The target was a DUF4286 family protein from Chloroflexota. Its binding site comprised one face of a helix, a β-strand and the loops around them, and the binder was a nanobody.

Target sequence: MSNAVLLVYTNCPAEREAEFNRWYDEVHIPDLLREVPGIEAARRYRLSGPAPAMQLRDGSSAVAQYLAVYEITTDDTRGFMRRITEVSQDLGRRGRMFDGLQLVAAVTYTALGERQTAPA

Starting nanobody sequence: QVQLQESGGGLVQAGGSLRLSCAASRSDFFVLSSNWYRQPPGMQRELVATIFMFGFTTYADSVKGRFTISRDRARNTVYLQMNSLKPEDTGVYYCNARVFDLDVMEFISYWGQGTQVTVSS

Folding the sequences together gives this model.
């Protein structure tokens, strides 16, 4: 088992931003924390400055306004990605997903070492 | 690999209707969005309509109220219902799917070969 992070970059319709954020924080993250083994913690972030568009393998590009960071423990990041995808599909079938969710990108990174903190 | 096959194009009089279909050759991937593009004669390809992974739809301003994108997950098929057609809707219509392919764990875009739509005045 190793520490890793999953970064999920998203957008939503501009006119539904409050609804998107409320759903994400109050429904989606709790659902994932409960249903996806290996998620230790989650925090969401809004883009605070200029960023380059993300070049995707399909040749498209987009600037993601939102990032969800999941701290995870796994010995198989491919298996983890498969599991969270399957859980999300199941949540969709149960009417628990926000229909305006626009997934821009998702990627995992494995930790190289311990967390370092600033001197007190 | 996924193959997308468009059908339903043809010649129609202005004011008429057509329904385009885009069938996928398999269903073992996670669809993030399905899109219809069109390429009018002598012009660049342009996005016409999108249906996102959980059902939200968007449309180009030029087709709002006339075109409807929909999806039948059981048949791996996406549709474009085109009503009140105008000569300026003439072009080759392409379907596109942006997916997370679980076999290779990558975000991949697939394109159909296109279907001709010709709207006569």
């Amino acid at each position: 088992m190793s520490n890793a992070v999953l970064l999920v970059y998203t957008n939503c319709p501009a006119e539904r931003e409050a609804e998107f954020n409320r759903w994400y924080d109050e429904v989606h993250i709790p659902d994932l924390l409960r249903e996806v083994p290996g998620i230790e913690a989650a925090r969401r972030y809004r883009l605070s400055g200029p960023a380059p568009a993300m070049q995707l393998r399909d040749g498209s590009s987009a600037v993601a306004q939102y990032l969800a960071v999941y701290e995870i423990t796994t010995d198989d990041t491919r298996g983890f990605m498969r599991r969270i995808t399957e859980v999300s599909q199941d949540l969709g079938r149960r009417g628990r997903m926000f229909d305006g969710l626009q997934l821009v990108a998702a990627v995992t990174y494995t930790a190289l070492g311990e967390r370092q903190t600033a001197p007190a | 690999q996924v193959q997308l096959q468009e059908s339903g194009g043809g010649l129609v009089q202005a004011g008429g209707s057509l329904r385009l279909s885009c069938a996928a050759s398999r269903s073992d991937f996670f669809v993030l969005s399905s899109n219809w593009y069109r390429q009018p004669p002598g012009m660049q390809r342009e996005l016409v309509a999108t249906i996102f992974m959980f059902g939200f739809t968007t449309y180009a301003d030029s087709v709002k109220g006339r075109f409807t994108i929909s999806r039948d997950r059981a048949r791996n098929t996406v549709y474009l219902q085109m009503n009140s057609l105008k000569p300026e809707d003439t072009g080759v219509y392409y379907c596109n799917a942006r997916v997370f392919d679980l076999d290779v764990m990558e975000f991949i875009s697939y394109w159909g070969q296109g279907t001709q739509v010709t709207v006569s005045s």

All structures and binding outcomes were computed rather than measured. Residues were numbered sequentially along each chain, not by an antibody scheme.

In the starting model, all three of the nanobody's binding loops, or CDRs, met the target. CDR1 placed Phe30 against the helix and Leu32 against the strand. CDR2 set Phe54 among target Gly92, Met97, Asp99 and Leu101. CDR3 reached both helix and strand, and its Arg98 and Glu106 formed salt bridges with target Asp58 and Arg57, respectively. Each trial modified the running best, initially this design.

Trial 1 changed binder phenylalanine 54 to leucine and phenylalanine 107 to methionine, and predicted affinity was far lower than that of the running best. Phe54 had occupied the patch around target Met97 and Leu101, while Phe107 in CDR3 had rested on target Ala106. The variant could not be placed reliably. Both replacements were hydrophobic, suggesting that ring size or shape mattered at one position or both.

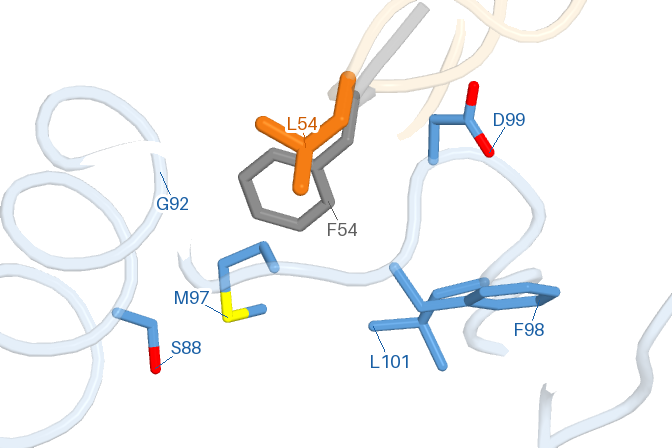
Binder phenylalanine 54 to leucine, with the old side chain gray, the new one orange and target residues, including Met97 and Leu101, blue. The close-ups each come from a single predicted structure, whose polar contacts are dashed; the text counts only contacts that most of the models share.

Trial 2 changed phenylalanine 30 to leucine, leucine 32 to phenylalanine and methionine 105 to glutamate. Modelled binding was about as strong as in the running best, which was retained. Phe32 reached beyond target Leu103 to Ala105 and Ala106, Leu30 exchanged target Gln89 for Met81, and Glu105 in CDR3 hydrogen-bonded to target Thr77. The nanobody also shifted, losing the backbone hydrogen bond between its Phe56 and target Asp99. Gains and losses may have cancelled.

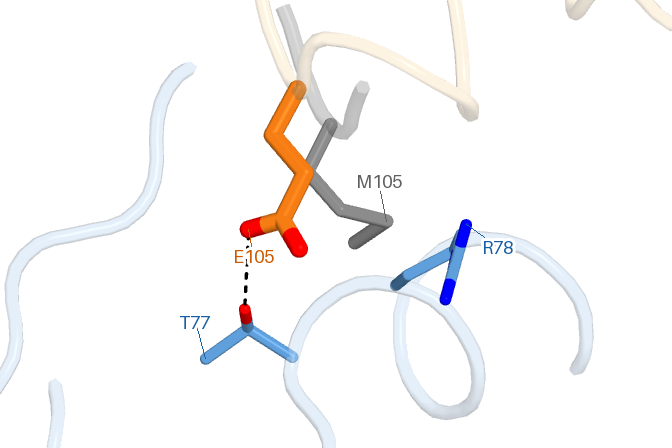
Binder methionine 105 to glutamate near target Thr77 and Arg78, with the old binder overlaid on the new pose.

Trial 3, leucine 32 to tyrosine with serine 109 to asparagine, read as a large loss in predicted affinity. Tyr32 still lay against target Leu103, and Asn109 in CDR3 added a hydrogen bond to target Asp58. Elsewhere, binder Phe54 and Leu102 lost touch with target Asp99 and Thr85, respectively, although other contacts formed. These modest changes did not explain the size of the loss.

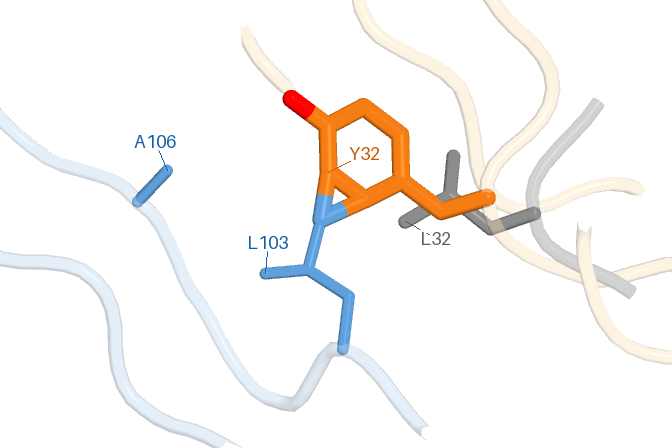
Binder leucine 32 to tyrosine beside target Leu103 and Ala106.

When the binder acquired leucine 102 to isoleucine in trial 4, the complex was predicted to be less stable. This CDR3 residue stayed against target Thr85, but its backbone hydrogen bond to target Arg82 gave way to simple contact. Isoleucine branches closer to the backbone than leucine does, which may have made the loop fit the helix less comfortably.

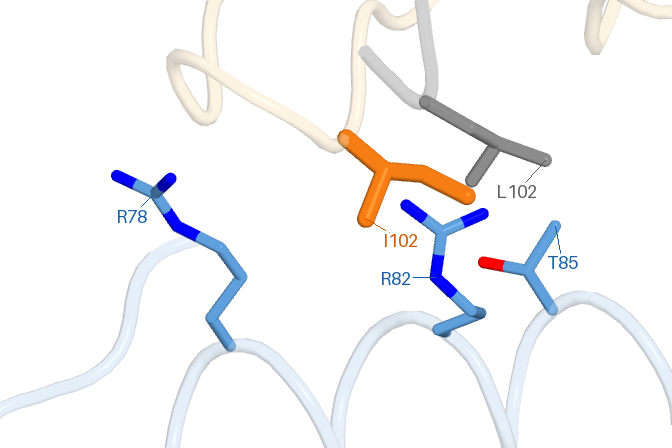
Binder leucine 102 to isoleucine beside target Arg78, Arg82 and Thr85.

The trial 5 variant, phenylalanine 54 to valine with valine 104 to tyrosine, had far lower computed affinity than the running best. Binder Val104 in CDR3 had only grazed target Arg78, whereas Phe54 had been well surrounded. No dependable binding geometry emerged. Valine was plausibly too short to replace the ring, though the added bulk at position 104 could also have interfered.

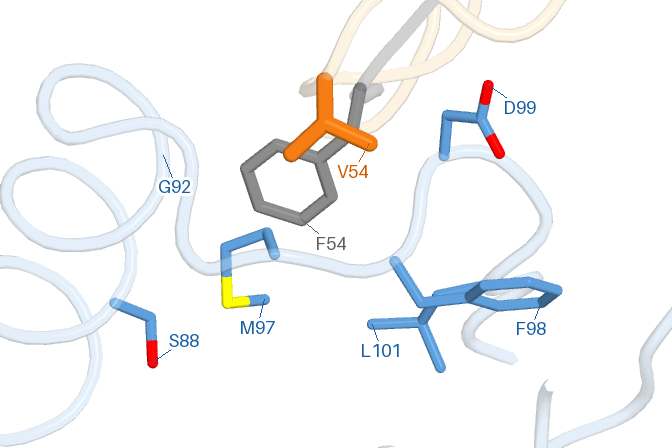
Binder phenylalanine 54 to valine near target Gly92, Met97 and Leu101.

In trial 6, phenylalanine 56 to glycine, modelled binding was stronger than in the running best. The CDR2 ring had touched target Pro13 and Gly100. Removing it sacrificed those contacts but preserved the backbone hydrogen bond to target Asp99, and binder Leu102 settled against target Arg82. Glycine permits backbone angles that other residues disfavor, so it may have let the loop hold that bond with less strain. The substitution was carried forward.

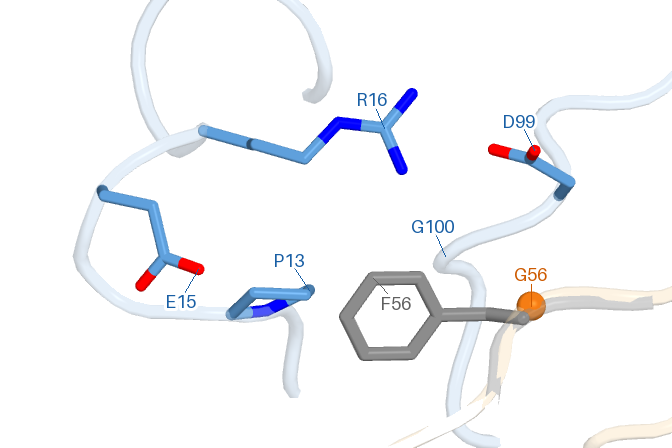
Binder phenylalanine 56 to glycine near target Pro13, Asp99 and Gly100.

For trial 7, phenylalanine 30 to lysine, the prediction pointed to a loss in affinity. Lysine kept the contacts with target Thr85 and Gln89 and added a hydrogen bond to the latter. That bond may not have repaid the cost of holding a flexible, charged side chain against the helix.

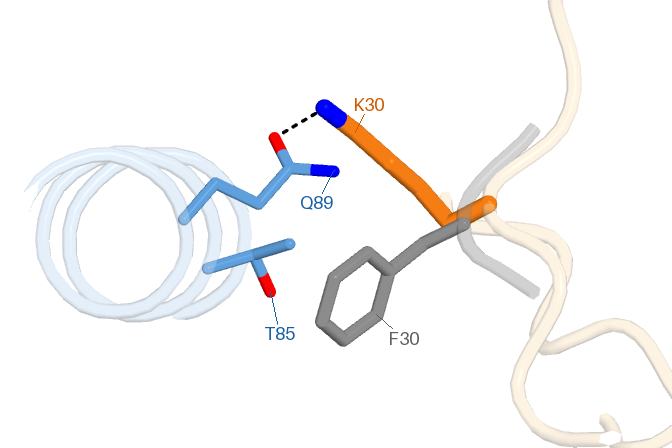
Binder phenylalanine 30 to lysine beside target Thr85 and Gln89.

With leucine 102 to methionine in trial 8, the complex was expected to be about as stable as before. Methionine lost contact with target Thr85 but stayed against Arg82 and made a backbone hydrogen bond to it. A flexible chain of similar size appeared acceptable here, but the running best stood.

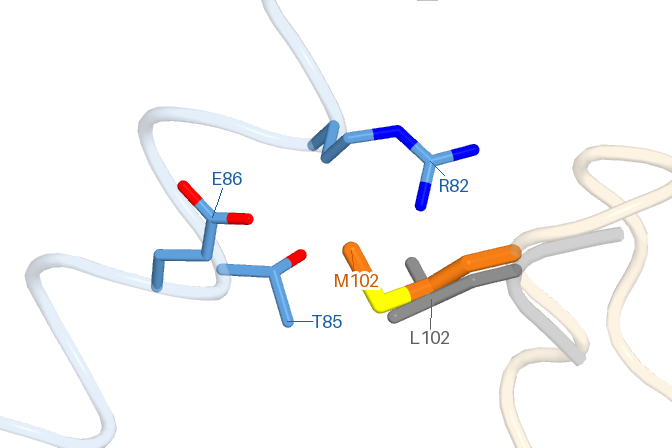
Binder leucine 102 to methionine near target Arg82, Thr85 and Glu86.

Trial 9 combined phenylalanine 54 to tyrosine with phenylalanine 107 to lysine, and predicted affinity was far lower. Tyr54 kept most of the ring's contacts and hydrogen-bonded to the backbone of target Ser88. Lys107 bonded to the backbone of target Val104 but gave up the phenylalanine's coverage of Leu103, Ala105 and Ala106, while binder Arg98 lost its own bond to target Val104. Placing a charge on this nonpolar stretch was a plausible cause, although the two substitutions were not separated.

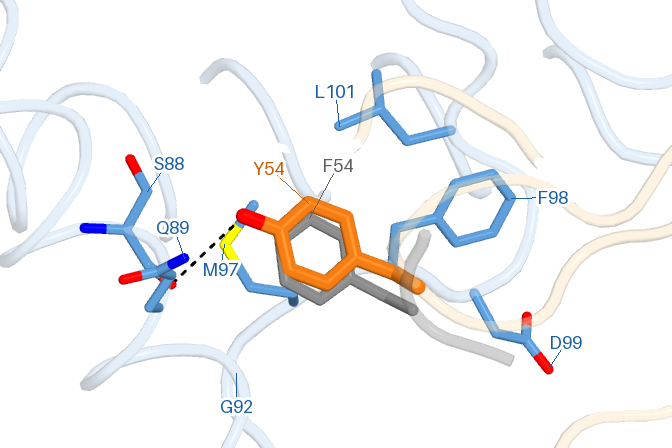
Binder phenylalanine 54 to tyrosine near target Ser88, Gly92, Met97 and Leu101.

In trial 10, glycine 56 to lysine with serine 109 to asparagine, computed binding was far weaker than in the running best. Gly56 had hydrogen-bonded to target Asp99, and Ser109 to target Asp58. The variant's placement was too uncertain to assign new contacts. Asn109 had now appeared in two large losses, but never alone.

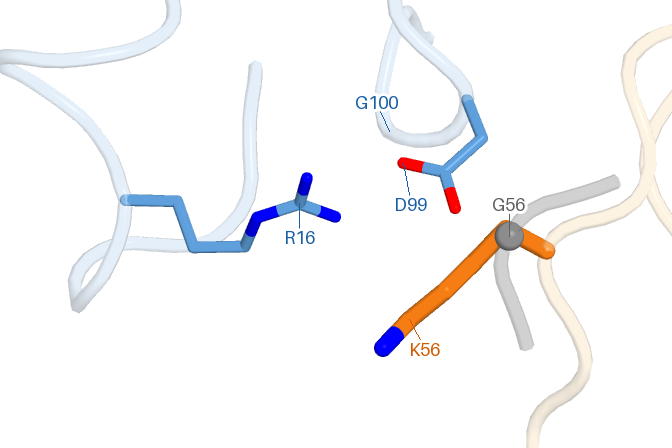
Binder glycine 56 to lysine near target Arg16, Asp99 and Gly100.

Trial 11 changed glycine 56 to histidine, arginine 98 to methionine and serine 109 to tyrosine, and the prediction indicated a large loss in affinity. His56 touched target Asp99 and Gly100 without the backbone hydrogen bond. Met98 could not reproduce arginine's bonds to the backbone of target Leu103 and Val104. Tyr109 spread over target Leu56, Arg57 and Asp58 but lost serine's bond to Asp58. The added surface contact apparently could not replace these polar anchors.

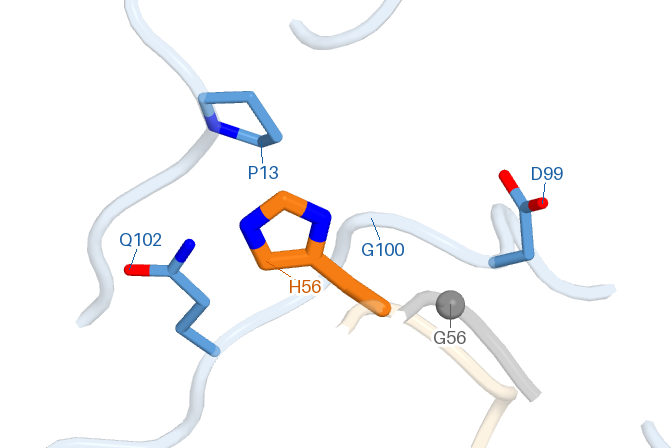
Binder glycine 56 to histidine near target Pro13, Asp99, Gly100 and Gln102.

Given leucine 32 to isoleucine and isoleucine 108 to leucine in trial 12, the complex was predicted to be more stable. Ile32 met target Leu103 as leucine had, and position 108 in CDR3 had no consistent target contact before or after. Binder Ser109 lost its hydrogen bond to target Asp58. The contacts did not explain the gain, but both substitutions joined Gly56 in the running best.

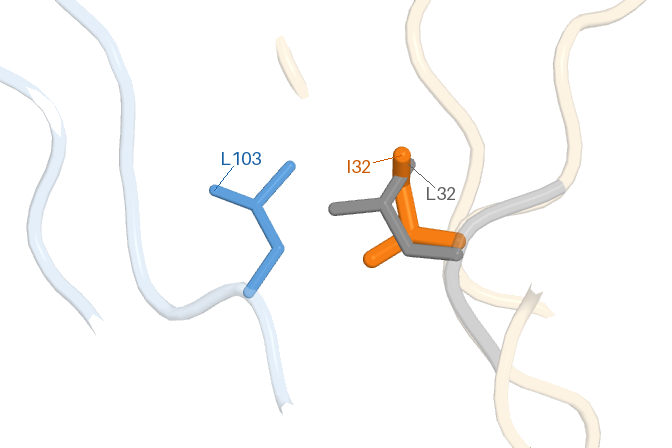
Binder leucine 32 to isoleucine beside target Leu103.

The trial 13 variant carried phenylalanine 52 to serine, leucine 102 to tyrosine and methionine 105 to arginine, and its predicted affinity was far lower. Ser52 in CDR2 left target Gln102, and Arg105 left target Met81. Each new residue made a hydrogen bond, but binder Arg98 lost its bonds to the strand and Phe107 lost target Ala106. A loosened hold on the strand may have contributed, as may the positive charge introduced beside target Arg78.

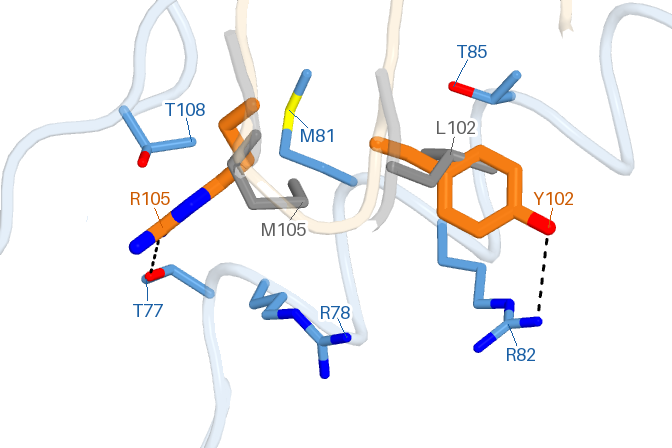
Binder leucine 102 to tyrosine and methionine 105 to arginine near target Thr77, Arg78, Met81 and Arg82.

Trial 14 changed serine 33 to aspartate, threonine 58 to glutamate and valine 104 to threonine. In this variant, modelled binding was stronger than in the running best. Thr58 in CDR2 had scarcely reached target Gln102, whereas the longer glutamate hydrogen-bonded to it. Asp33 in CDR1 only brushed target Leu103, Thr104 remained at the edge of target Arg78, and binder Leu102 lost a backbone bond to that arginine. The new hydrogen bond offered a plausible explanation, though its effect was not isolated. All three substitutions were kept.

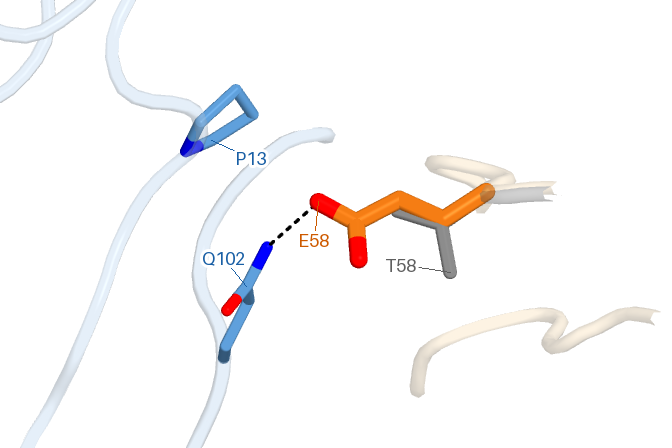
Binder threonine 58 to glutamate near target Pro13 and Gln102.

Trial 15, phenylalanine 100 to methionine with phenylalanine 107 to leucine, read as a loss in computed affinity. In CDR3, Phe100 had leaned on target Met81, and Phe107 had covered target Leu103, Ala105 and Ala106. Both replacements made only glancing contact, and binder Leu102 and Asp103 lost interactions with the helix. The smaller side chains seemed unable to fill the space left by the rings.

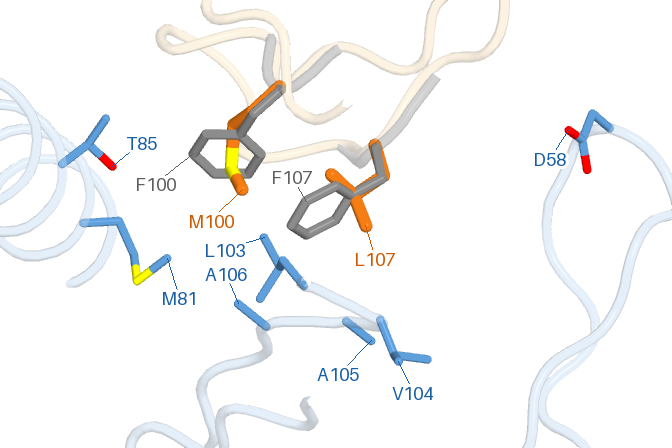
Binder phenylalanine 107 to leucine and phenylalanine 100 to methionine near target Met81, Leu103, Ala105 and Ala106.

Once the binder acquired phenylalanine 54 to asparagine, aspartate 103 to tryptophan and phenylalanine 107 to isoleucine in trial 16, the complex was expected to be far less stable. Asp103 in CDR3 had formed a salt bridge with target Arg82 and a backbone hydrogen bond to target Arg78. The variant had no reliable bound arrangement, so the loss of that charge could not be distinguished from the loss of the two rings.

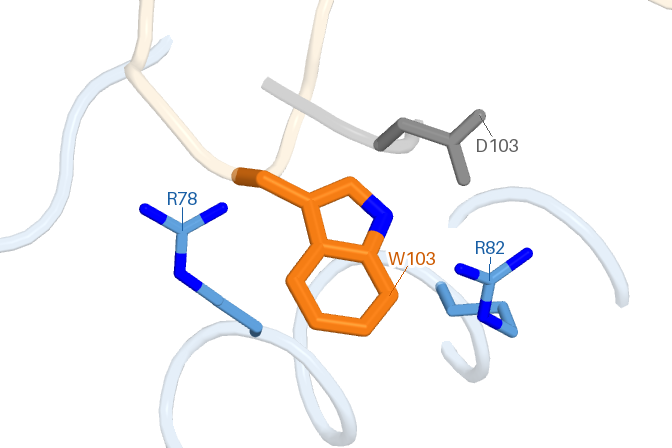
Binder aspartate 103 to tryptophan near target Arg78 and Arg82, with the variant overlaid on the earlier design's pose.

Trial 17 changed phenylalanine 30 to histidine and phenylalanine 100 to tyrosine, and predicted affinity was similar to that of the running best. His30 kept target Thr85 and Gln89, hydrogen-bonding to the latter, and Tyr100 stayed on target Met81. Lysine at position 30 had made a bond to the same residue yet fared worse, suggesting that a flat, largely uncharged ring mattered more than the bond. Neither substitution was adopted.

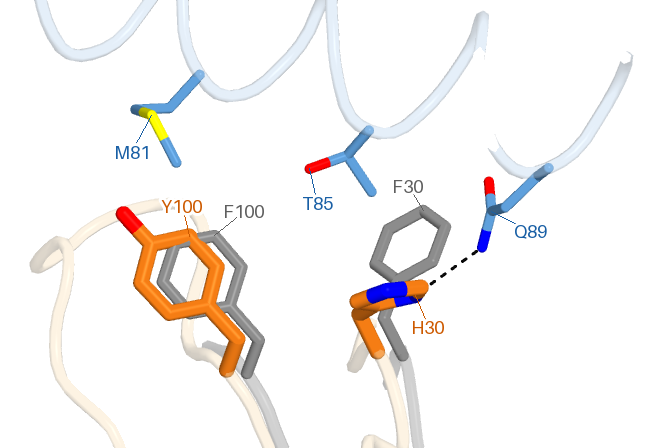
Binder phenylalanine 30 to histidine and phenylalanine 100 to tyrosine beside target Met81, Thr85 and Gln89.

In trial 18, glycine 56 to histidine with leucine 102 to phenylalanine, modelled binding was weaker than in the running best. His56 kept the backbone bond to target Asp99 and touched Pro13 and Gly100, as the original phenylalanine had. Phe102 spread across target Met81, Arg82 and Thr85 but lost the backbone bond to Arg82. Either ring may have constrained its loop despite the broader contact.

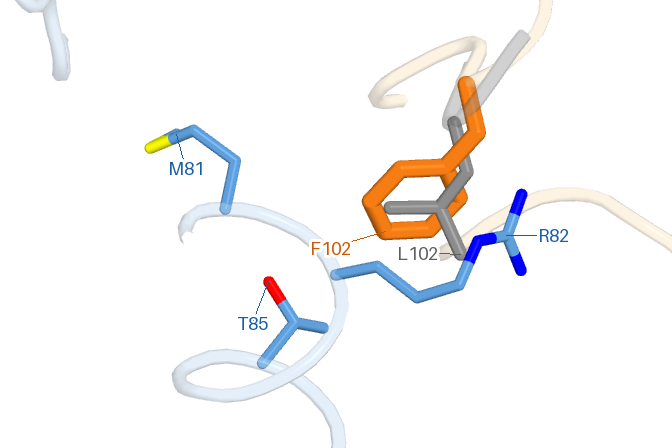
Binder leucine 102 to phenylalanine beside target Met81, Arg82 and Thr85.

The best design overall came from trial 14 and was predicted to bind far better than the start. It carried leucine 32 to isoleucine, serine 33 to aspartate, phenylalanine 56 to glycine, threonine 58 to glutamate, valine 104 to threonine and isoleucine 108 to leucine.

Final nanobody sequence: QVQLQESGGGLVQAGGSLRLSCAASRSDFFVIDSNWYRQPPGMQRELVATIFMFGGTEYADSVKGRFTISRDRARNTVYLQMNSLKPEDTGVYYCNARVFDLDTMEFLSYWGQGTQVTVSS

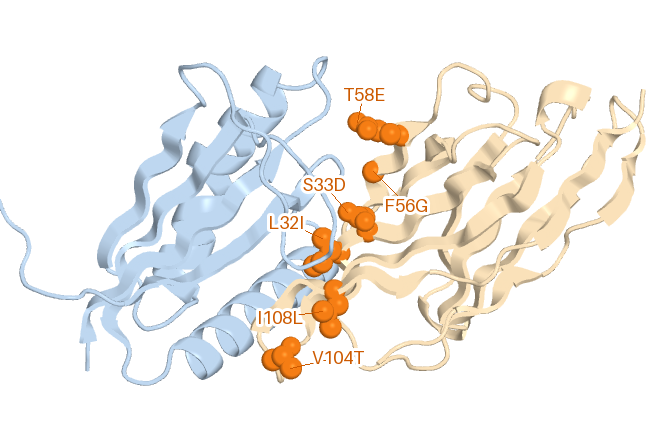
The whole final complex, with the target pale blue, the binder pale orange and side chains that differ from the start as orange spheres.

The predictions favored a binder that laid aromatic rings on this target: Phe54 on the Met97 and Leu101 patch, Phe107 on the nonpolar strand, and rings at positions 30 and 100 on the helix, where histidine and tyrosine were tolerated together. Every variant lacking Phe54 or Phe107 fared worse, although neither was changed alone. Medium-sized hydrophobic residues suited binder position 32 against target Leu103, and leucine or methionine suited position 102 against target Arg82.

Around these, the favored design had well-placed polar anchors. Binder Gly56 paired its backbone with target Asp99, Glu58 reached target Gln102, Arg98 held target Asp58 and the strand backbone, and Asp103 and Glu106 met target Arg82 and Arg57. The predictions disfavored bulk at binder position 56, lysine at 30 and isoleucine at 102. Less certainly, because these came with other substitutions, they disfavored rings at 102, positive charges at 105 and 107, and larger residues at 109.